Antibody variants against the acid stress protein IbaG

The target is the acid stress protein IbaG from Betaproteobacteria. Its site comprises the N-terminal helix, the loop and strand that follow, and neighbouring helical and loop segments. The binder is an antibody Fv, with residues numbered sequentially along each chain. All structures and effects described here are computed predictions, untested by experiment.

Target sequence: MTAEQLRSLIAAGLPCEHLDVSGDGRHWYATVVSPAFEGKRPVQRHQMVYATLGQRLHTDEVHALSMKTLTPAEWRAQAESARG

Starting design, the initial baseline: VH: EVQLLESGGGLVQPGGSLRLSCAASGFTSDLSLMSWVRQAPGKGLEWVSSISVFMGLTYYADSVKGRFTISRDNSKNTLYLQMNSLRAEDTAVYYCAREEYDKRYLSTTMDVWGQGTTVTVSS VL: QAVLTQPASLSASPGASASLTCTLRSGFRVSNYAIYWYQQKPGSPPQYLLRYLSDSNKQQGSGVPSRFSGSKDASANAGILLISGLQSEDEADYYCMIMHGGDRVFGGGTKLTVL

A model of the two together, with the target as the first chain:
Amino acid sequence: MTAEQLRSLIAAGLPCEHLDVSGDGRHWYATVVSPAFEGKRPVQRHQMVYATLGQRLHTDEVHALSMKTLTPAEWRAQAESARG
Amino acid sequence: EVQLLESGGGLVQPGGSLRLSCAASGFTSDLSLMSWVRQAPGKGLEWVSSISVFMGLTYYADSVKGRFTISRDNSKNTLYLQMNSLRAEDTAVYYCAREEYDKRYLSTTMDVWGQGTTVTVSS
Amino acid sequence: QAVLTQPASLSASPGASASLTCTLRSGFRVSNYAIYWYQQKPGSPPQYLLRYLSDSNKQQGSGVPSRFSGSKDASANAGILLISGLQSEDEADYYCMIMHGGDRVFGGGTKLTVL
């Protein structure tokens, strides 16, 4: 599975303003920016992303997925701080 | 340029089985999904199932889980829906649709549809 | 209780505008979802029209005229399809859809009549 394929699965089930996925085919890192996360706690946000992956969750192909799950407002605030 | 053609519909008794096929002509991206969407007579659209083209991940509506199986044959560019334990409420026109991924919008959309095949479940 | 509710029918005059609503059930916030719109003419399969998430993230279907547009009404908890400059060929059934937990959920549809 490629990063682009994993990105497309997440995007197919979750509206995203920004979506970055990287990894080595087993360990994945994602930054997921979605208005769907507004009013959701981090555990709920992770569950929403996991739901897009169906039966792939906890397989060798998605063995470890580290996630940063942000609202668009949180993303903009984080991006401004990183430039500063 | 992509065209979808469903087949395999017909009349079947409750508890029976049917297998629907959707032949795709033209290119289908590895990043796409293929879907079945049904429409009961005089009713609205209801999503049934989807499968990712490359990875074979399957998704099902609660109403069909355990009874329907979606699959795809890459070599024939053909989508299947195996329908078991059919019920009267499964009576519908079944459409095949492509869900095309667009990285510009981070979205998938059902942008190509077939003409449908009719399934009637009746005693 | 249906997740998405659309009025069964709507009538409007040629050249006028029609505003089609797609109301989400209590417990669903329209701000959390992209709203997809499909058009279906008699005897034909549905056709994709557009997707609206926000003013900065919206997608028009290929060949869909700009007189079709999407928006949201947060106070009504609804997605909106606006069709301006109505033409007789706009007479059709219109369905909204959301993606929820990987599920594609359609509304019941609105029959638009252009008189």

The first variant changes L to D at heavy position 31, in CDR-H1, where the leucine lies against E4, Q5 and S8 of the target helix. The mutation is predicted to destabilize the complex. The aspartate loses that packing and sits near target E4, so charge repulsion probably adds to the cost.

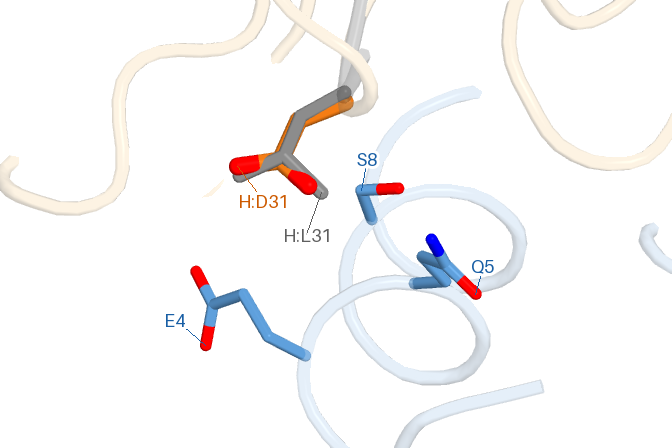
Heavy L to D at position 31 beside target E4, Q5 and S8, with the old side chain gray, the new one orange and target residues blue. These views use one predicted model apiece and draw its polar contacts as dashes; the text counts only contacts that most of the models share.

The next variant combines Y to D at heavy position 59 with S to G at light position 31. The CDR-H2 tyrosine hydrogen bonds to the backbone of target T52, while the CDR-L1 serine grazes target P35 and E38. Strong destabilization is predicted, and no reliable pose emerges. Loss of the tyrosine's bond is a plausible cause, although the two mutations cannot be separated.

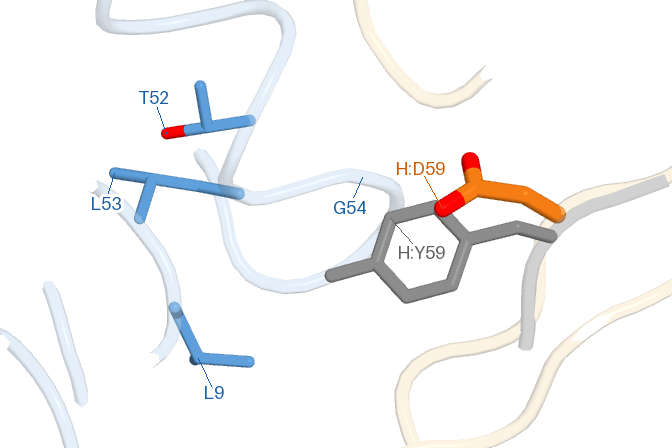
Heavy Y to D at position 59, overlaid on the baseline pose, with target L9, T52, L53 and G54.

Another variant pairs L to N at heavy position 31 with Y to Q at heavy position 59, replacing residues that meet the target helix and the target T52 backbone, respectively. The pair is predicted to destabilize the complex greatly. Its contacts are uncertain, but small polar amides may substitute poorly for the leucine's nonpolar surface and the tyrosine's reach.

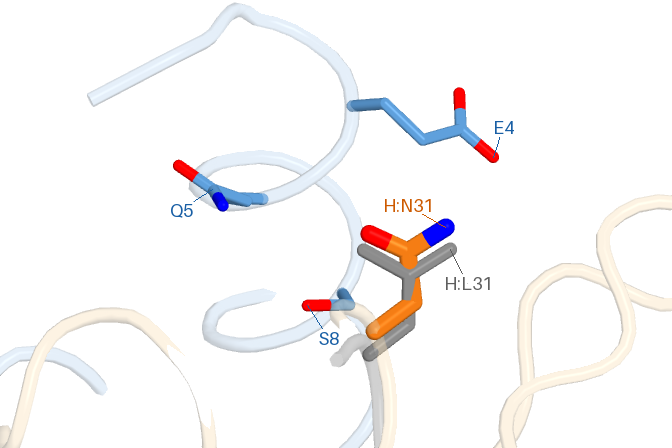
Heavy L to N at position 31 with target E4, Q5 and S8.

T to I at heavy position 28 comes with S to T at light position 31. Heavy T28 has no persistent target contact, and light S31 brushes target P35 and E38. Together they are predicted to stabilize the complex, and both enter the baseline. Heavy I28 still makes no lasting contact and light T31 only skims target P35, so the contacts do not explain the gain.

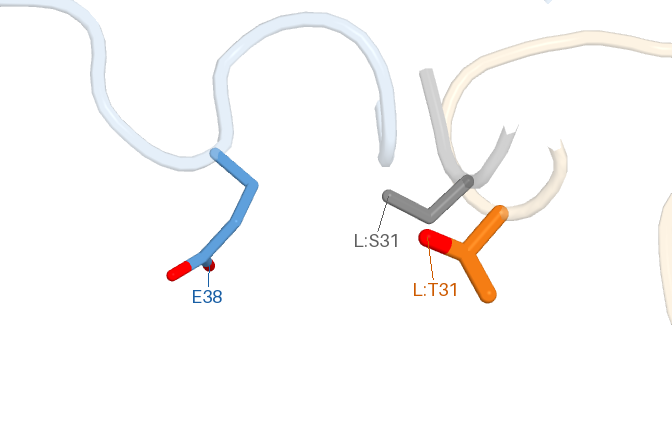
Light S to T at position 31 with target E38.

The next mutations are L to M at heavy position 57 and R to W at light framework position 51. In this baseline the leucine rests on target L9, L53 and L57, and the arginine just reaches target P15. The prediction is a large destabilization. The methionine packs against target L9 and R56, while the tryptophan finds no steady partner. Light L53 and S54 lose their contacts with target E17, and light N57 loses its bond to target C16. Heavy Y59 gains packing on target T52 and G54, but heavy K103 approaches the like-charged target R7. These scattered changes suggest that the Fv shifts at the expense of CDR-L2.

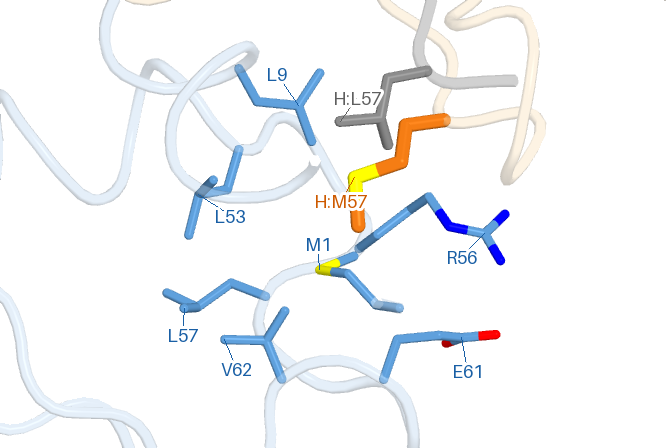
Heavy L to M at position 57 with target residues including L9, L53, R56 and L57.

A single mutation, N to Q at light position 32, lengthens a CDR-L1 residue that hydrogen bonds to the backbone of target P35 and contacts target A36. It is predicted to stabilize the complex and is carried forward. The glutamine packs against both residues and bonds to the backbone of target A36 and E38, probably because its extra methylene extends the amide's reach.

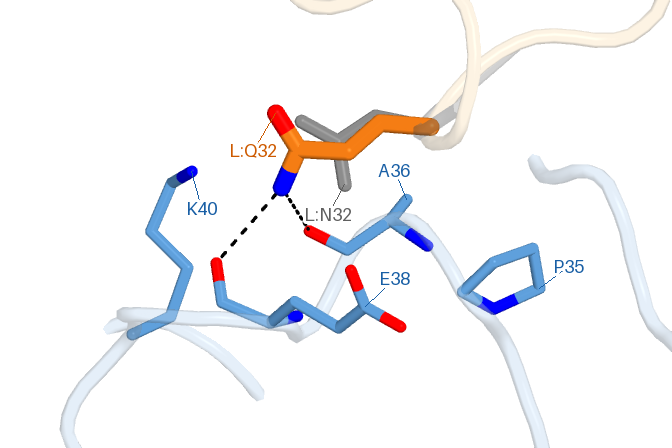
Light N to Q at position 32 with target P35, A36, E38 and K40.

In the light chain, N to L at position 57 is then joined by R to K at position 104. The asparagine bonds to the backbone of target C16, and the arginine lightly touches target A12. This variant is predicted to destabilize the complex severely and cannot be placed with confidence. Leucine's side chain cannot hydrogen bond, which may matter, though the shorter reach of lysine could also contribute.

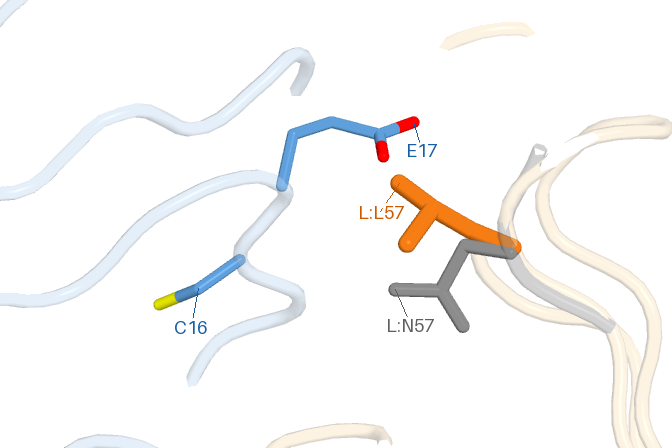
Light N to L at position 57, overlaid on the baseline pose, with target C16 and E17.

L to S at heavy position 31 is combined with R to M at light position 51. The leucine covers target E4, Q5 and S8, whereas the arginine has only marginal contact with target P15. Marked destabilization is predicted. A backbone hydrogen bond links the serine to target S8, but the packing is gone, and the methionine has no consistent contact. The new bond apparently cannot offset what the pair gives up.

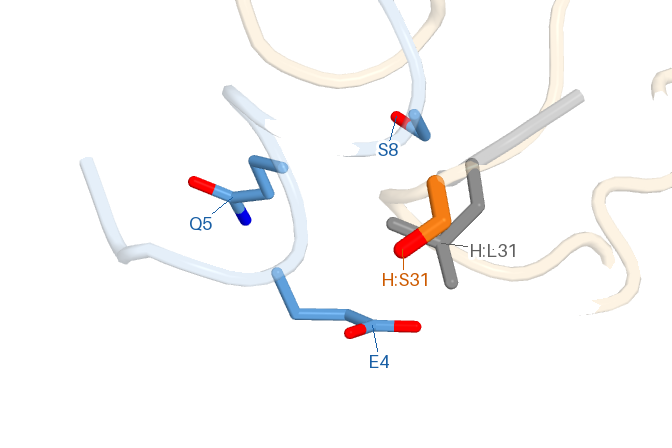
Heavy L to S at position 31 with target E4, Q5 and S8.

Q to L at light position 32 replaces the glutamine that lies on target P35 and A36 and bonds to the nearby backbone. The mutation is predicted to destabilize the complex. Leucine retains only the packing with target A36, suggesting that this position benefits from an amide able to engage exposed backbone.

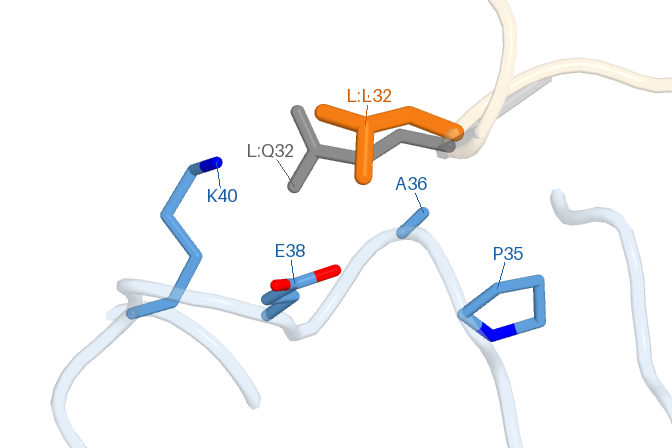
Light Q to L at position 32 with target P35, A36, E38 and K40.

The following variant introduces T to Y at heavy position 108 and S to Y at light position 56. The CDR-H3 threonine sits against target A12, and the CDR-L2 serine grazes target E17. These mutations are predicted to destabilize the complex strongly. No dependable pose results, but one or both rings may be too bulky for the space available.

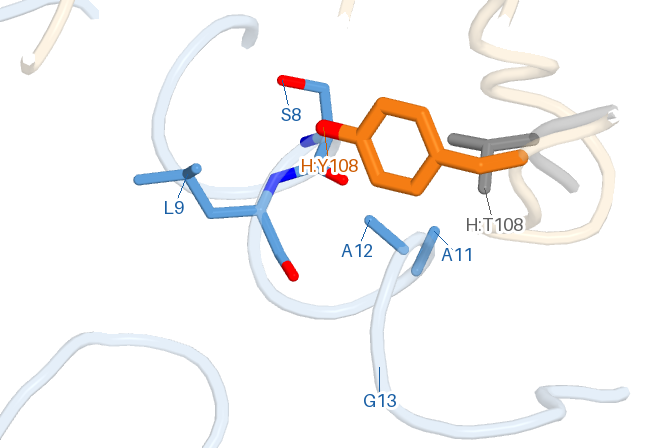
Heavy T to Y at position 108, overlaid on the baseline pose, with target S8, L9, A11, A12 and G13.

K to Y at heavy position 103 alters a CDR-H3 lysine that only brushes target E4. A large destabilization is predicted, with the binding geometry left unresolved. So faint a contact hardly explains the result, though lost attraction to target E4 or a disturbed loop conformation might.

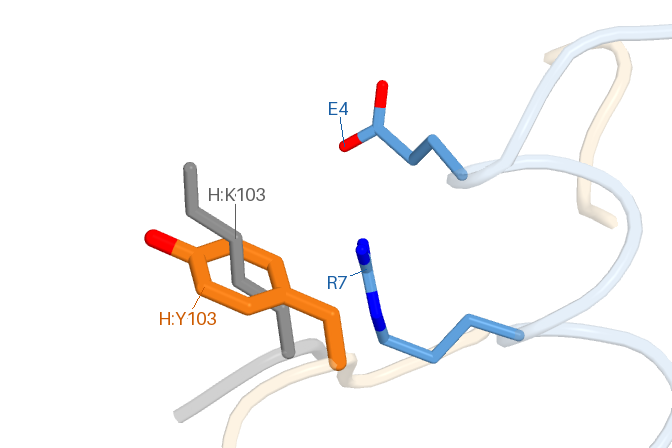
Heavy K to Y at position 103, overlaid on the baseline pose, with target E4 and R7.

Y to L at heavy position 101 accompanies L to W at light position 53. The tyrosine lies on target S8 and A11, and the leucine on target P15, E17 and P35. The combination is predicted to destabilize the complex greatly and yields no trustworthy pose. Both replacements are hydrophobic, so size and shape probably matter at one or both positions.

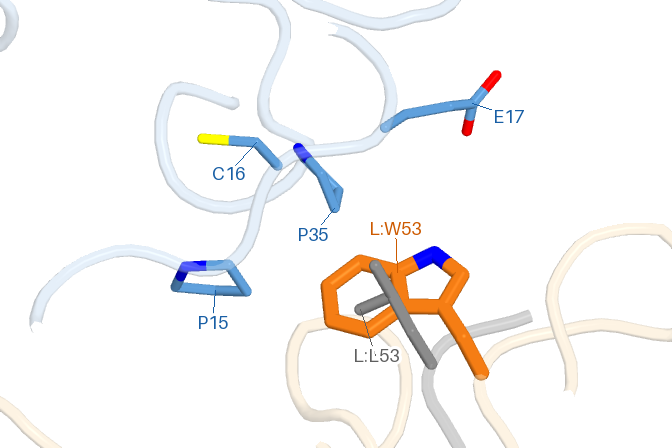
Light L to W at position 53 with target P15, C16, E17 and P35.

Two heavy mutations follow, F to R at position 54 and K to H at position 103. The phenylalanine packs against target M1 and Q5, while the lysine skims target E4. Severe destabilization is predicted, and the new contacts cannot be assigned. A charged arginine may suit target M1 poorly, but replacing the lysine could also be responsible.

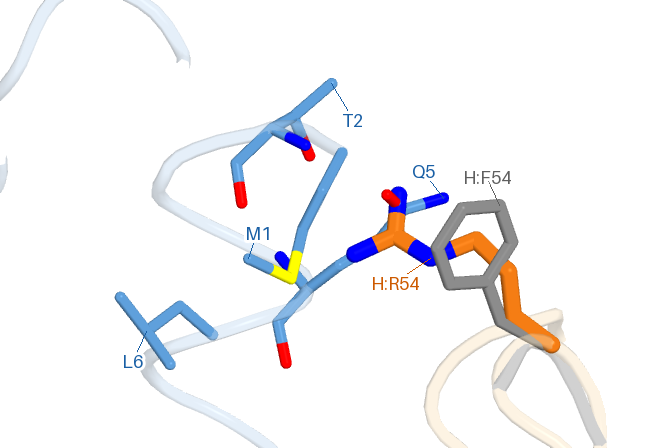
Heavy F to R at position 54, overlaid on the baseline pose, with target M1, T2, Q5 and L6.

Within CDR-L3, M to F at light position 99 is paired with R to L at light position 104. Both original residues make glancing contact with target A12. The variant is predicted to destabilize the complex strongly, leaving its placement uncertain. The rigid ring may crowd the end of the target helix, or the arginine's polar group may be missed.

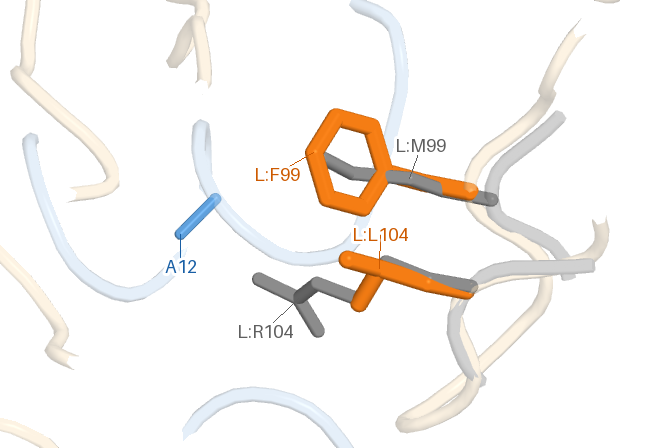
Light M to F at position 99 and R to L at position 104, overlaid on the baseline pose, with target A12.

D to N at heavy position 30 comes with G to S at light position 102. The original residues only just touch target Q5 and G13, respectively. The predicted effect is a large destabilization, without a well-defined pose. The contacts offer little explanation, although the aspartate's charge or the glycine's backbone freedom may support the loops.

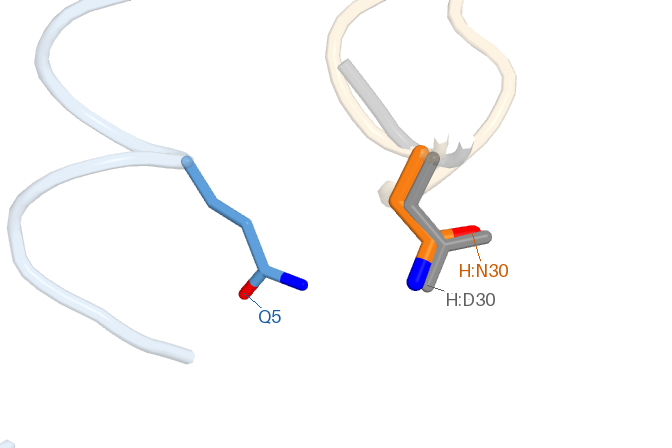
Heavy D to N at position 30, overlaid on the baseline pose, with target Q5.

Another light-chain variant combines Q to N at position 32 with M to V at position 99. The glutamine engages target P35, A36 and E38, and the methionine grazes target A12. The pair is predicted to stabilize the complex and becomes the baseline. The asparagine resumes its original contacts, the valine packs against target G13, and light R104 gains a hydrogen bond to the backbone of target A12. Only the valine distinguishes this variant from the earlier baseline with light T31 and N32, so it probably supplies the gain, perhaps by letting CDR-L3 settle closer to the helix.

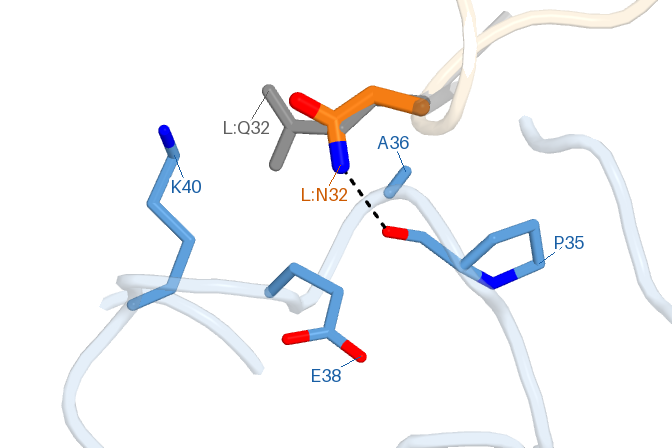
Light Q to N at position 32 with target P35, A36, E38 and K40.

This variant is the best overall. Relative to the start it carries T to I at heavy position 28, S to T at light position 31 and M to V at light position 99, which together are predicted to stabilize the complex greatly.

Final design: VH: EVQLLESGGGLVQPGGSLRLSCAASGFISDLSLMSWVRQAPGKGLEWVSSISVFMGLTYYADSVKGRFTISRDNSKNTLYLQMNSLRAEDTAVYYCAREEYDKRYLSTTMDVWGQGTTVTVSS VL: QAVLTQPASLSASPGASASLTCTLRSGFRVTNYAIYWYQQKPGSPPQYLLRYLSDSNKQQGSGVPSRFSGSKDASANAGILLISGLQSEDEADYYCMIVHGGDRVFGGGTKLTVL

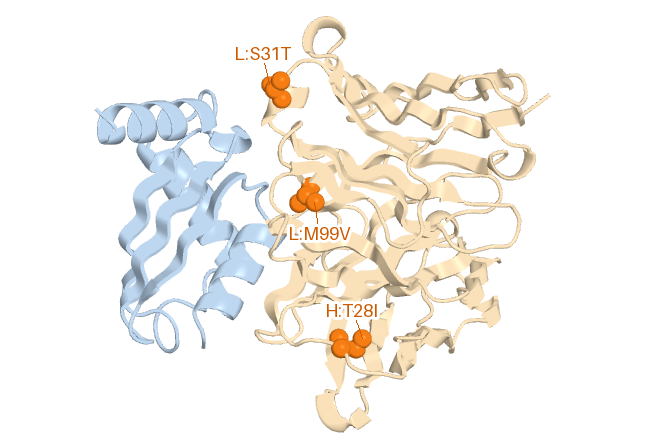
The final complex, with the target pale blue, the binder pale orange and side chains that differ from the start as orange spheres.

The predictions favor a binder that covers the target's N-terminal helix and adjacent surface with nonpolar or aromatic side chains: heavy L31, F54, M55, L57, Y101 and L106, with light L53 over target P15 and P35. Near target A12 and G13 they favor compact residues, heavy T108 and light V99. Around this packing, heavy Y59 and light N32, N57 and R104 supply polar groups to the target backbone, while heavy D30 and light S54 bond to target Q5 and E17. Either amide serves at light position 32.

The clearest things to avoid are an acid at heavy position 31, leucine at light position 32 and tyrosine at heavy position 103. Less directly, the paired mutations argue against removing backbone hydrogen bonds, making the packing residues polar, or adding large rings near target A12 and P15.